# Side-chain changes in a minibinder for acyl-CoA thioester hydrolase

The binder covers an exposed β-strand edge of acyl-CoA thioester hydrolase, a neighbouring helical patch and a largely hydrophobic pocket. Its second strand pairs with the edge, its first helix lies over the patch, and its tail reaches into the pocket.

Target sequence: MEYSKIYKVKEEHIDVQGIMDGLYYPFYMEWCRHDYIKEVLGFDFAEEAAKGVHMVLSQYTLKFLRSLKKDDEFTVTCELHADAGGQPRLHFKQSIIMNGKVMTSAVFTGTCVAATGGRPYLPAEMAEKVKDAPKLDIATLK

Starting binder, 65 residues: SEAVRRRAARLKDRFYENALRRAREATGGEAEVEAEVEVSPVEDDDAPEEEIEITVRLLTLPYRL

Here is the predicted structure of the unmutated complex.
Amino acid sequence: MEYSKIYKVKEEHIDVQGIMDGLYYPFYMEWCRHDYIKEVLGFDFAEEAAKGVHMVLSQYTLKFLRSLKKDDEFTVTCELHADAGGQPRLHFKQSIIMNGKVMTSAVFTGTCVAATGGRPYLPAEMAEKVKDAPKLDIATLK
Amino acid sequence: SEAVRRRAARLKDRFYENALRRAREATGGEAEVEAEVEVSPVEDDDAPEEEIEITVRLLTLPYRL
């Protein structure tokens, strides 16, 4: 079952043309993703940071398909994906959906870096969470 | 279309500025931050009129997931 949350377009996010400013779509996605990471995956950013583990975003891709307007109510989805190439990273596949239509879709790619420096890696606990997740090839976004 | 291209250009700038701003906030403004934004305006007669794809790469990984 896919994780989701319901949101309403905030008036301050509407641009002069009466549609939601494209910059704000990833913010709603982020709010949903942070809840998912805590509620489903069981990771708290502050607790991980105290262990010297920084959970960081390395890239994301957004595909804008249909605009949201003032007062629209929409669903944000969040699904964890494994890296098809086996690199030490996680993918969060997210969509904004309203009335059965995808308004925006996205993939957010994250990894961890140690507070002491070094290359990106996945702690064993995070690797365990993703090991059986669907695979996504970031080069083709599949 | 020309309207889609203008929208794409505006979004590119906004996403770039936002990426740099958030990275500086995460580092307290002390570290050099770098981001890359690619925008692909897509015209497809069968697709929604507003299809735009944006990729943001955060080259100095201070940005919180």

All structures and binding effects here are computed from modelled interfaces, not measured. Each step is compared with the parent, the best design so far. Residues belong to the binder unless marked as the target's.

## Step 1: L58->Y

L58 rests against target L57 and S58, pairing its backbone with the latter. The predicted effect is neutral for binding, so the parent stays. Tyrosine keeps these contacts and also reaches target Y60, suggesting room for a ring but little reward.

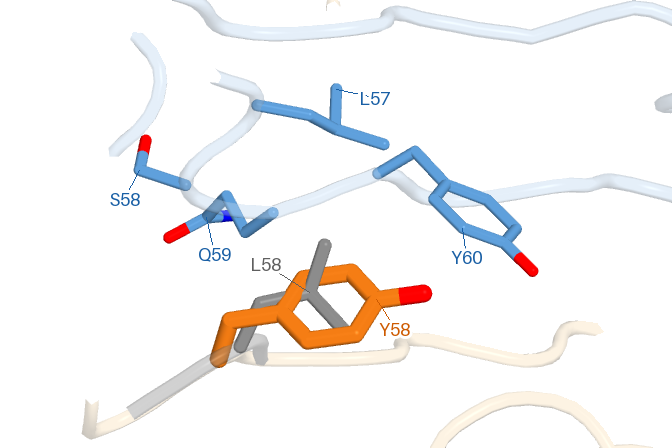
L58->Y, with the old side chain gray, the new one orange, and target L57, S58, Q59 and Y60 blue. In every panel, a dashed line is a polar contact in that particular model; the description keeps to bonds found in a majority of the models.

## Step 2: L11->I and Y63->V

Helix residue L11 grazes target G22 and F64, while tail residue Y63 meets target L57 through packing and a backbone hydrogen bond. Predicted binding goes down, and the pair is dropped. I11 has no stable contact, and V63 keeps only the backbone bond. Either loss of packing could contribute.

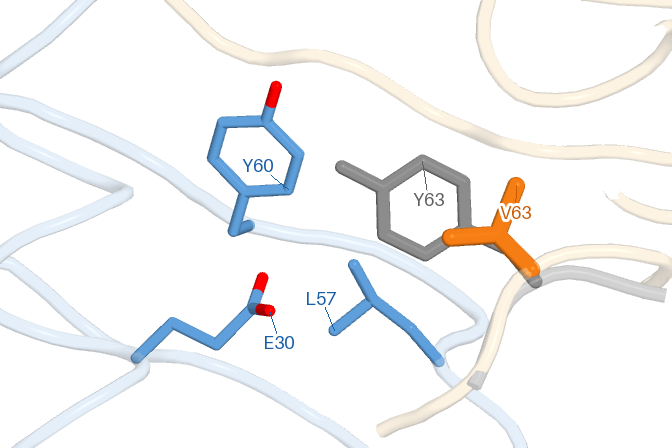
Y63->V beside target E30, L57 and Y60.

## Step 3: L61->I and L65->M

L61 lies against target V56 and S58. The terminal L65 fills the pocket of target I37, F45, M55, V56, L57 and F92. Once both changes are made, the modelled interaction is undermined, and the parent stays. Neither new residue holds a contact, suggesting that hydrophobicity alone cannot seat the tail.

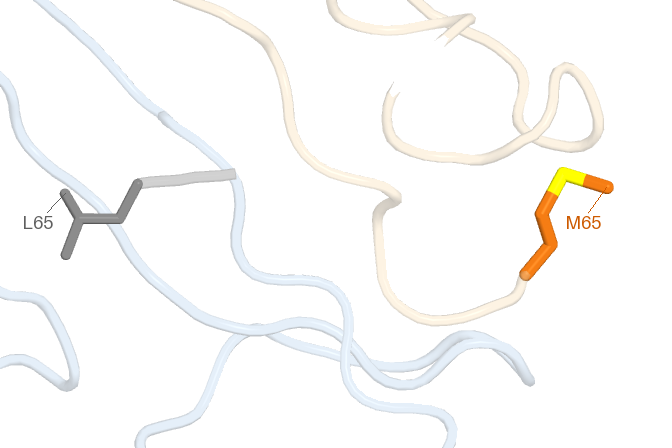
L65->M, with the parent overlaid on the new pose.

## Step 4: L11->I and N18->D

L11 brushes target G22 and F64, and N18, further along the helix, touches target L23 and F27. With these changes, predicted affinity falls sharply, and neither is kept. No reliable pose emerges, though placing a charge against nonpolar side chains is a plausible cost.

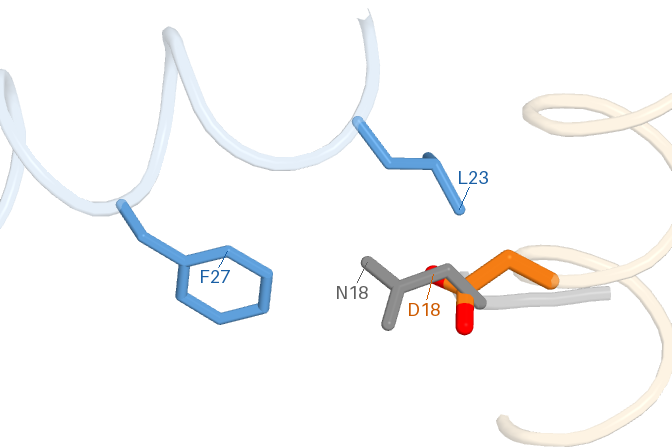
N18->D beside target L23 and F27.

## Step 5: R10->Y and F15->L

In the helix, R10 has no regular partner, whereas F15 touches target G22, L23, P26, Y60, L62 and F64. The computed effect is favorable for binding, and this variant becomes the parent. Y10 hydrogen-bonds to target D21, and L15 retains only target L62. The new bond or an easier fit for the smaller side chain may be responsible.

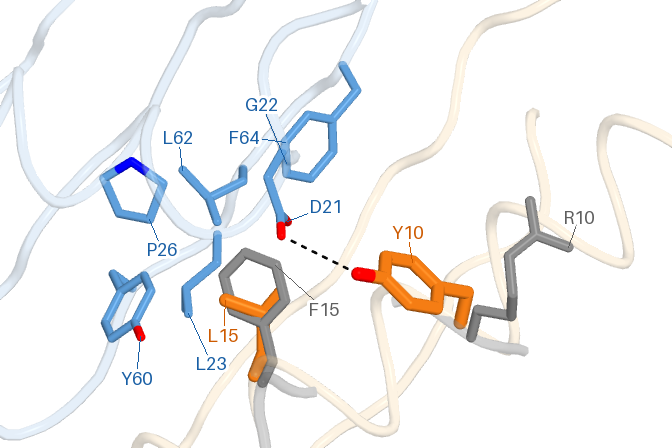
F15->L and R10->Y with target D21, G22, L23, P26, Y60, L62 and F64.

## Step 6: R14->H and I54->M

R14 forms a salt bridge with target D21 and leans on target L23, while strand residue I54 pairs with target L62. Modelled binding goes down, and the parent stays. M54 preserves the pairing, but H14 only skims target L23. The lost salt bridge probably matters, histidine being shorter and mostly uncharged.

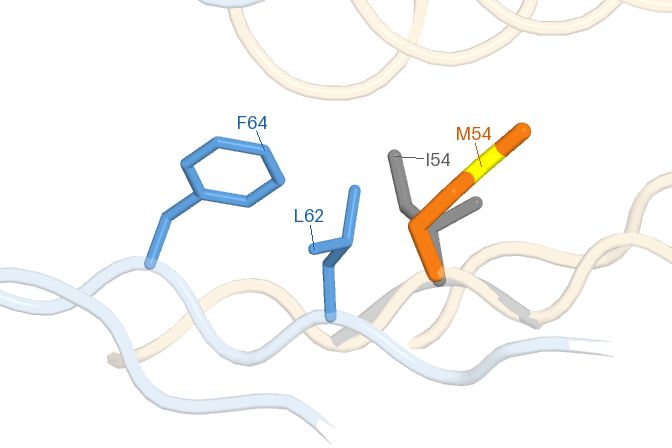
I54->M beside target L62 and F64.

## Step 7: V56->Y and P62->I

Strand residue V56 pairs with and packs against target Y60, and tail residue P62 grazes target V56. Once both are changed, the predicted interaction is severely undermined, and neither is kept. Their own contacts look unchanged and do not explain the drop, although Y10 loses its bond to target D21.

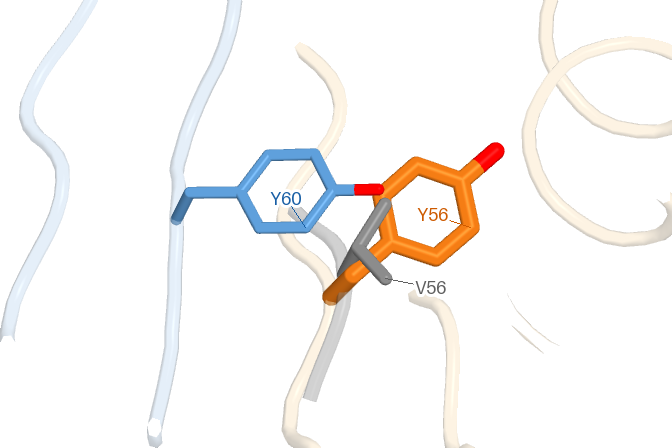
V56->Y beside target Y60.

## Step 8: Y10->R and V56->H

Y10 bonds to target D21, and V56 sits against target Y60. Where these changes are made, computed affinity declines, so the parent stays. R10 loses the bond, while H56 keeps the old contacts and adds a hydrogen bond to target Y60. That addition may not repay the lost bond or the cost of burying a polar ring.

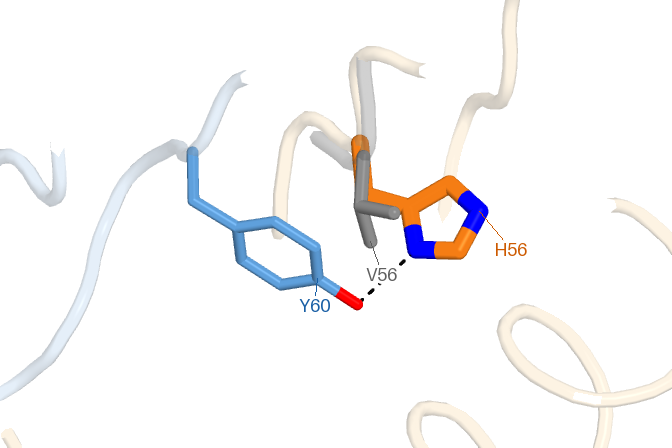
V56->H beside target Y60.

## Step 9: Y63->V

Y63 lies against target L57 and bonds to its backbone. The predicted effect is strongly favorable for binding, giving a new parent. V63 keeps just the backbone bond; elsewhere, L15 gains target L23 and F64, and D46 bonds to target R66. Valine's preference for extended backbones may help. The same change was part of the setback in step 2, so its benefit apparently depends on the surrounding sequence.

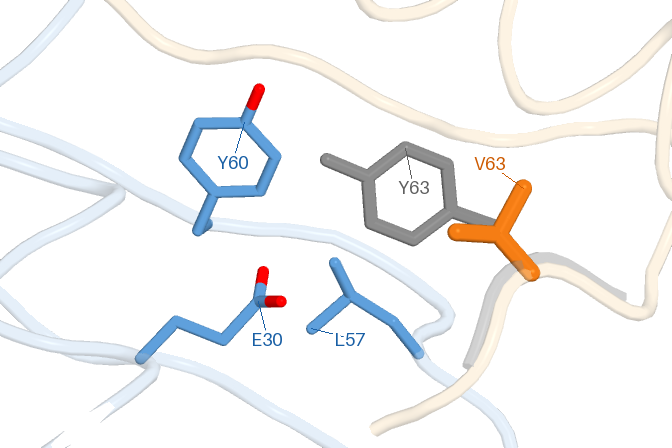
Y63->V beside target E30, L57 and Y60.

## Step 10: L15->F and V56->K

L15 touches target L23, L62 and F64, and V56 touches target Y60. Expected binding goes down steeply, and the pair is dropped. The model finds no dependable pose. Since earlier designs accommodate F15, a charged lysine at a packed position is the likelier cause.

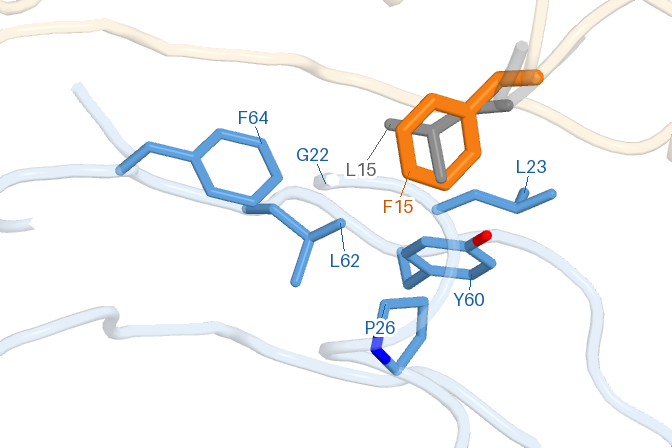
L15->F among target G22, L23, P26, Y60, L62 and F64.

## Step 11: I54->W and L65->Y

I54 pairs with target L62, and L65 occupies the pocket. Once both become aromatic, the computed interaction is greatly undermined, and the parent stays. W54 touches target F64 but loses its backbone pairing, while Y65 leaves the pocket and brushes target R119. Both rings may be too bulky.

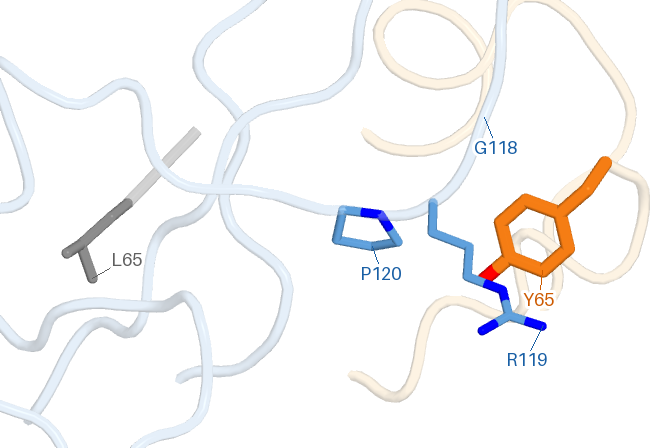
L65->Y near target G118, R119 and P120, with the parent overlaid on the new pose.

## Step 12: L11->I and I54->V

L11 now sits against target G22 and F64, and I54 pairs with target L62. With these changes, predicted affinity is preserved, and the parent is retained. Both replacements keep those contacts, suggesting that similar aliphatic side chains are tolerated in this setting.

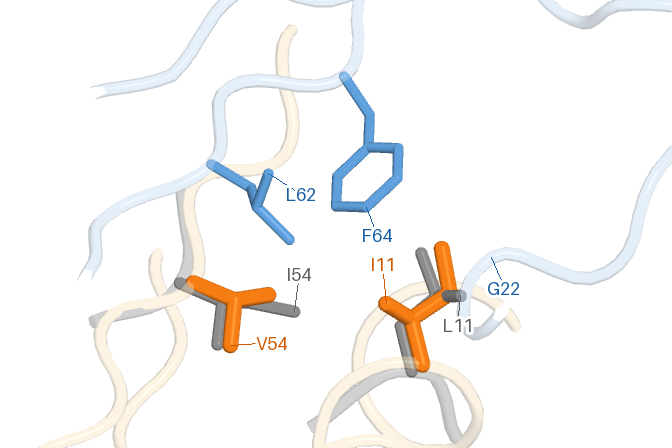
I54->V and L11->I with target G22, L62 and F64.

## Step 13: A19->W and P62->L

Helix residue A19 just reaches target Y60, and P62 rests on target V56. The modelled effect is strongly unfavorable for binding, so neither is kept. W19 finds no lasting partner, L62 only grazes target V56, and L15 loses target L23 and F64. Tryptophan may displace the helix, although the tail change could also contribute.

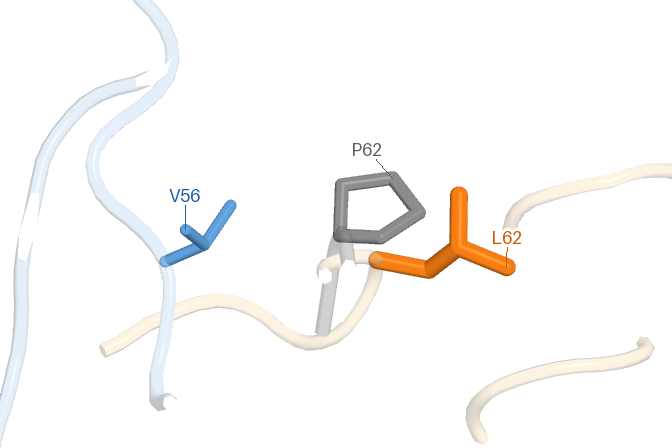
P62->L beside target V56.

## Step 14: E51->H and I52->N

E51 lies against target K63, while I52 pairs with and packs against target F64. Predicted binding goes down sharply, and the parent stays. Both positions largely disengage, and I54 pairs with target F64 instead of target L62. The strand appears to slip by two residues, perhaps for want of isoleucine's hydrophobic grip.

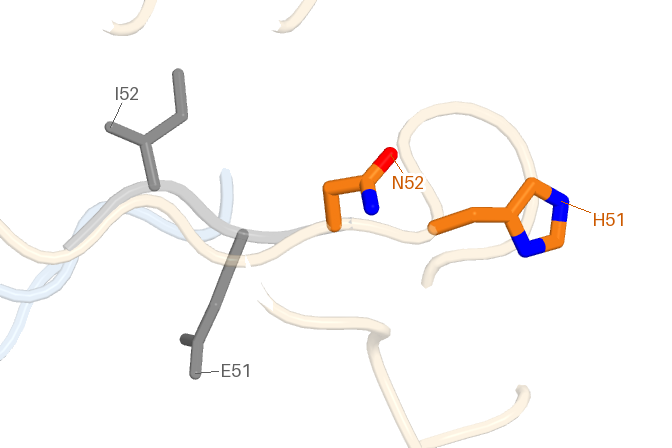
I52->N and E51->H, with the parent overlaid on the new pose.

## Step 15: N18->V and L65->P

N18 touches target L23 and F27, and L65 fills the pocket while bonding to the backbone of target M55. Once both are changed, the expected interaction is undermined, and the pair is dropped. V18 barely reaches its neighbours, and P65 loses the pocket. Proline lacks leucine's reach and backbone NH, which probably unseats the tail.

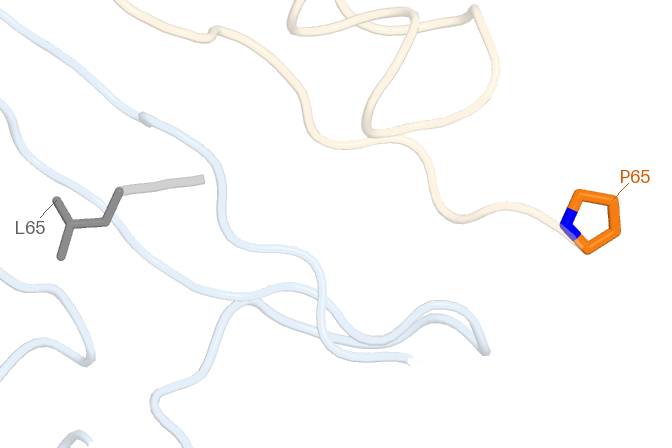
L65->P, with the parent overlaid on the new pose.

## Step 16: L15->N and P48->M

L15 contacts target L23, L62 and F64, and loop residue P48 contacts target L65 and R66. Where both are changed, modelled affinity falls steeply, so the parent stays. N15 makes only glancing contacts, and M48 none that persist. A polar amide likely suits the hydrophobic patch poorly, and the loop may miss proline's rigidity.

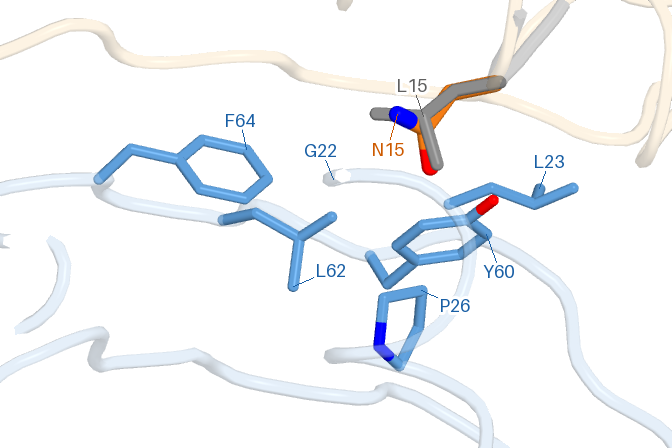
L15->N among target G22, L23, P26, Y60, L62 and F64.

## Step 17: I52->F

I52 meets target F64 through both backbone and side chain. The predicted effect is unfavorable for binding, and isoleucine stays. F52 keeps both contacts, but L15 loses target F64 and N18 loses target F27. The larger ring may nudge the helix aside.

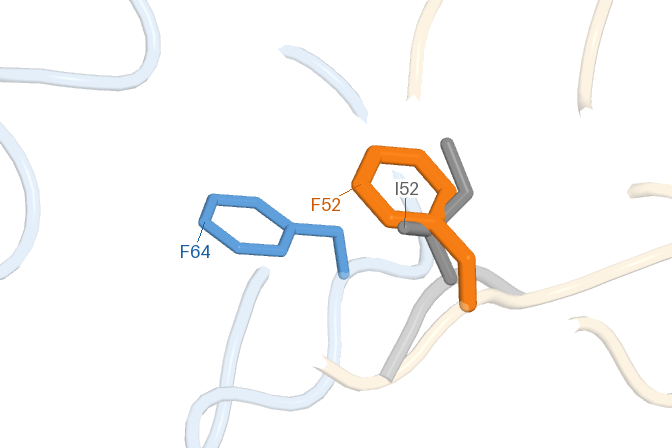
I52->F beside target F64.

## Step 18: E51->D and I54->N

E51 touches target K63, and I54 pairs with target L62. Computed binding goes down greatly, and neither change is kept. There is no trustworthy pose to inspect. Aspartate and asparagine are both poor strand formers, so the paired strand may be destabilized.

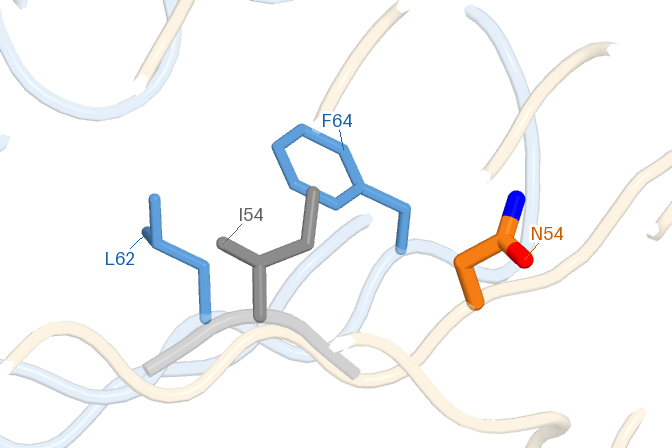
I54->N beside target L62 and F64, with the variant overlaid on the parent's pose.

## Step 19: Y10->E and P62->A

Y10 now only brushes target D21, and P62 rests on target V56. Once both are changed, the predicted interaction is strengthened, and the pair is carried forward. E10 has no stable contact, A62 skims target V56, and L61 trades target V56 for target V113. These contacts do not explain the gain or show which change supplies it.

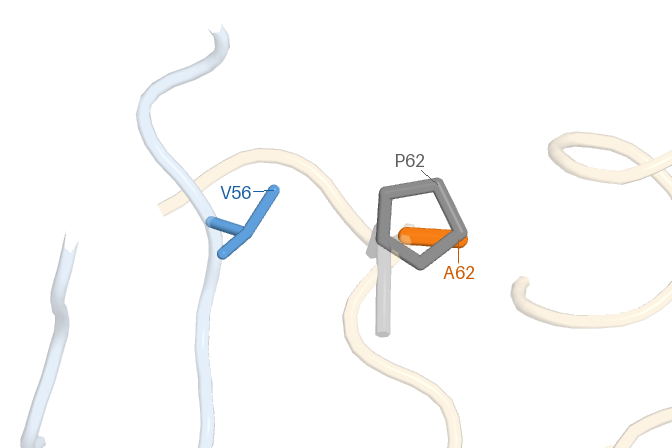
P62->A beside target V56.

## The resulting design

The best design comes from step 19 and is predicted to bind far better than the start. It differs by R10->E (by way of tyrosine), F15->L, P62->A and Y63->V.

Final sequence: SEAVRRRAAELKDRLYENALRRAREATGGEAEVEAEVEVSPVEDDDAPEEEIEITVRLLTLAVRL

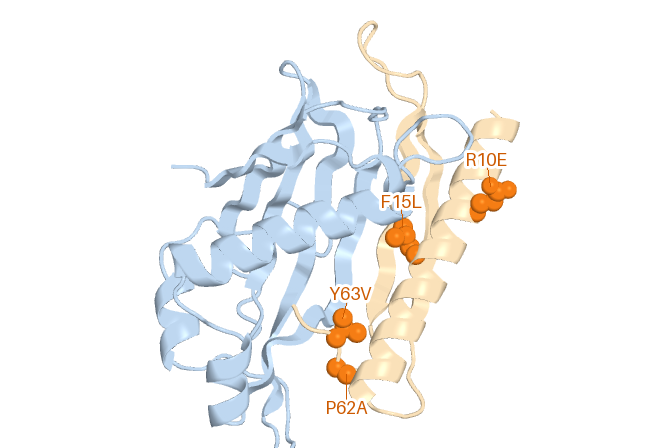
The final complex, with the target pale blue, the binder pale orange, and side chains that differ from the start as orange spheres.

## What this target wants from a binder

The predictions favor a strand whose positions 52, 54, 56 and 58 pair with target F64, L62, Y60 and S58, respectively. Isoleucine suits 52, isoleucine or valine 54, valine 56, and leucine or tyrosine 58. Variants with bulkier or polar residues at the first three fare worse, though only I52->F is tested alone.

In the tail, the predictions favor L65 in the hydrophobic pocket; variants carrying methionine, tyrosine or proline there all vacate it. They also favor retaining L61 and placing valine at 63, the only change to help on its own. Alanine is accommodated at 62, whereas larger aliphatic residues appear only in much poorer pairs.

On the helix, the favored designs put aliphatic residues at 11 and 15 against the nonpolar patch, keep the neutral N18, and use R14 and R22 for salt bridges with target D21 and E30. Position 10 needs no direct contact. Above all, the predictions argue against charge at nonpolar surfaces and against changes that disturb the strand pairing or unseat the tail.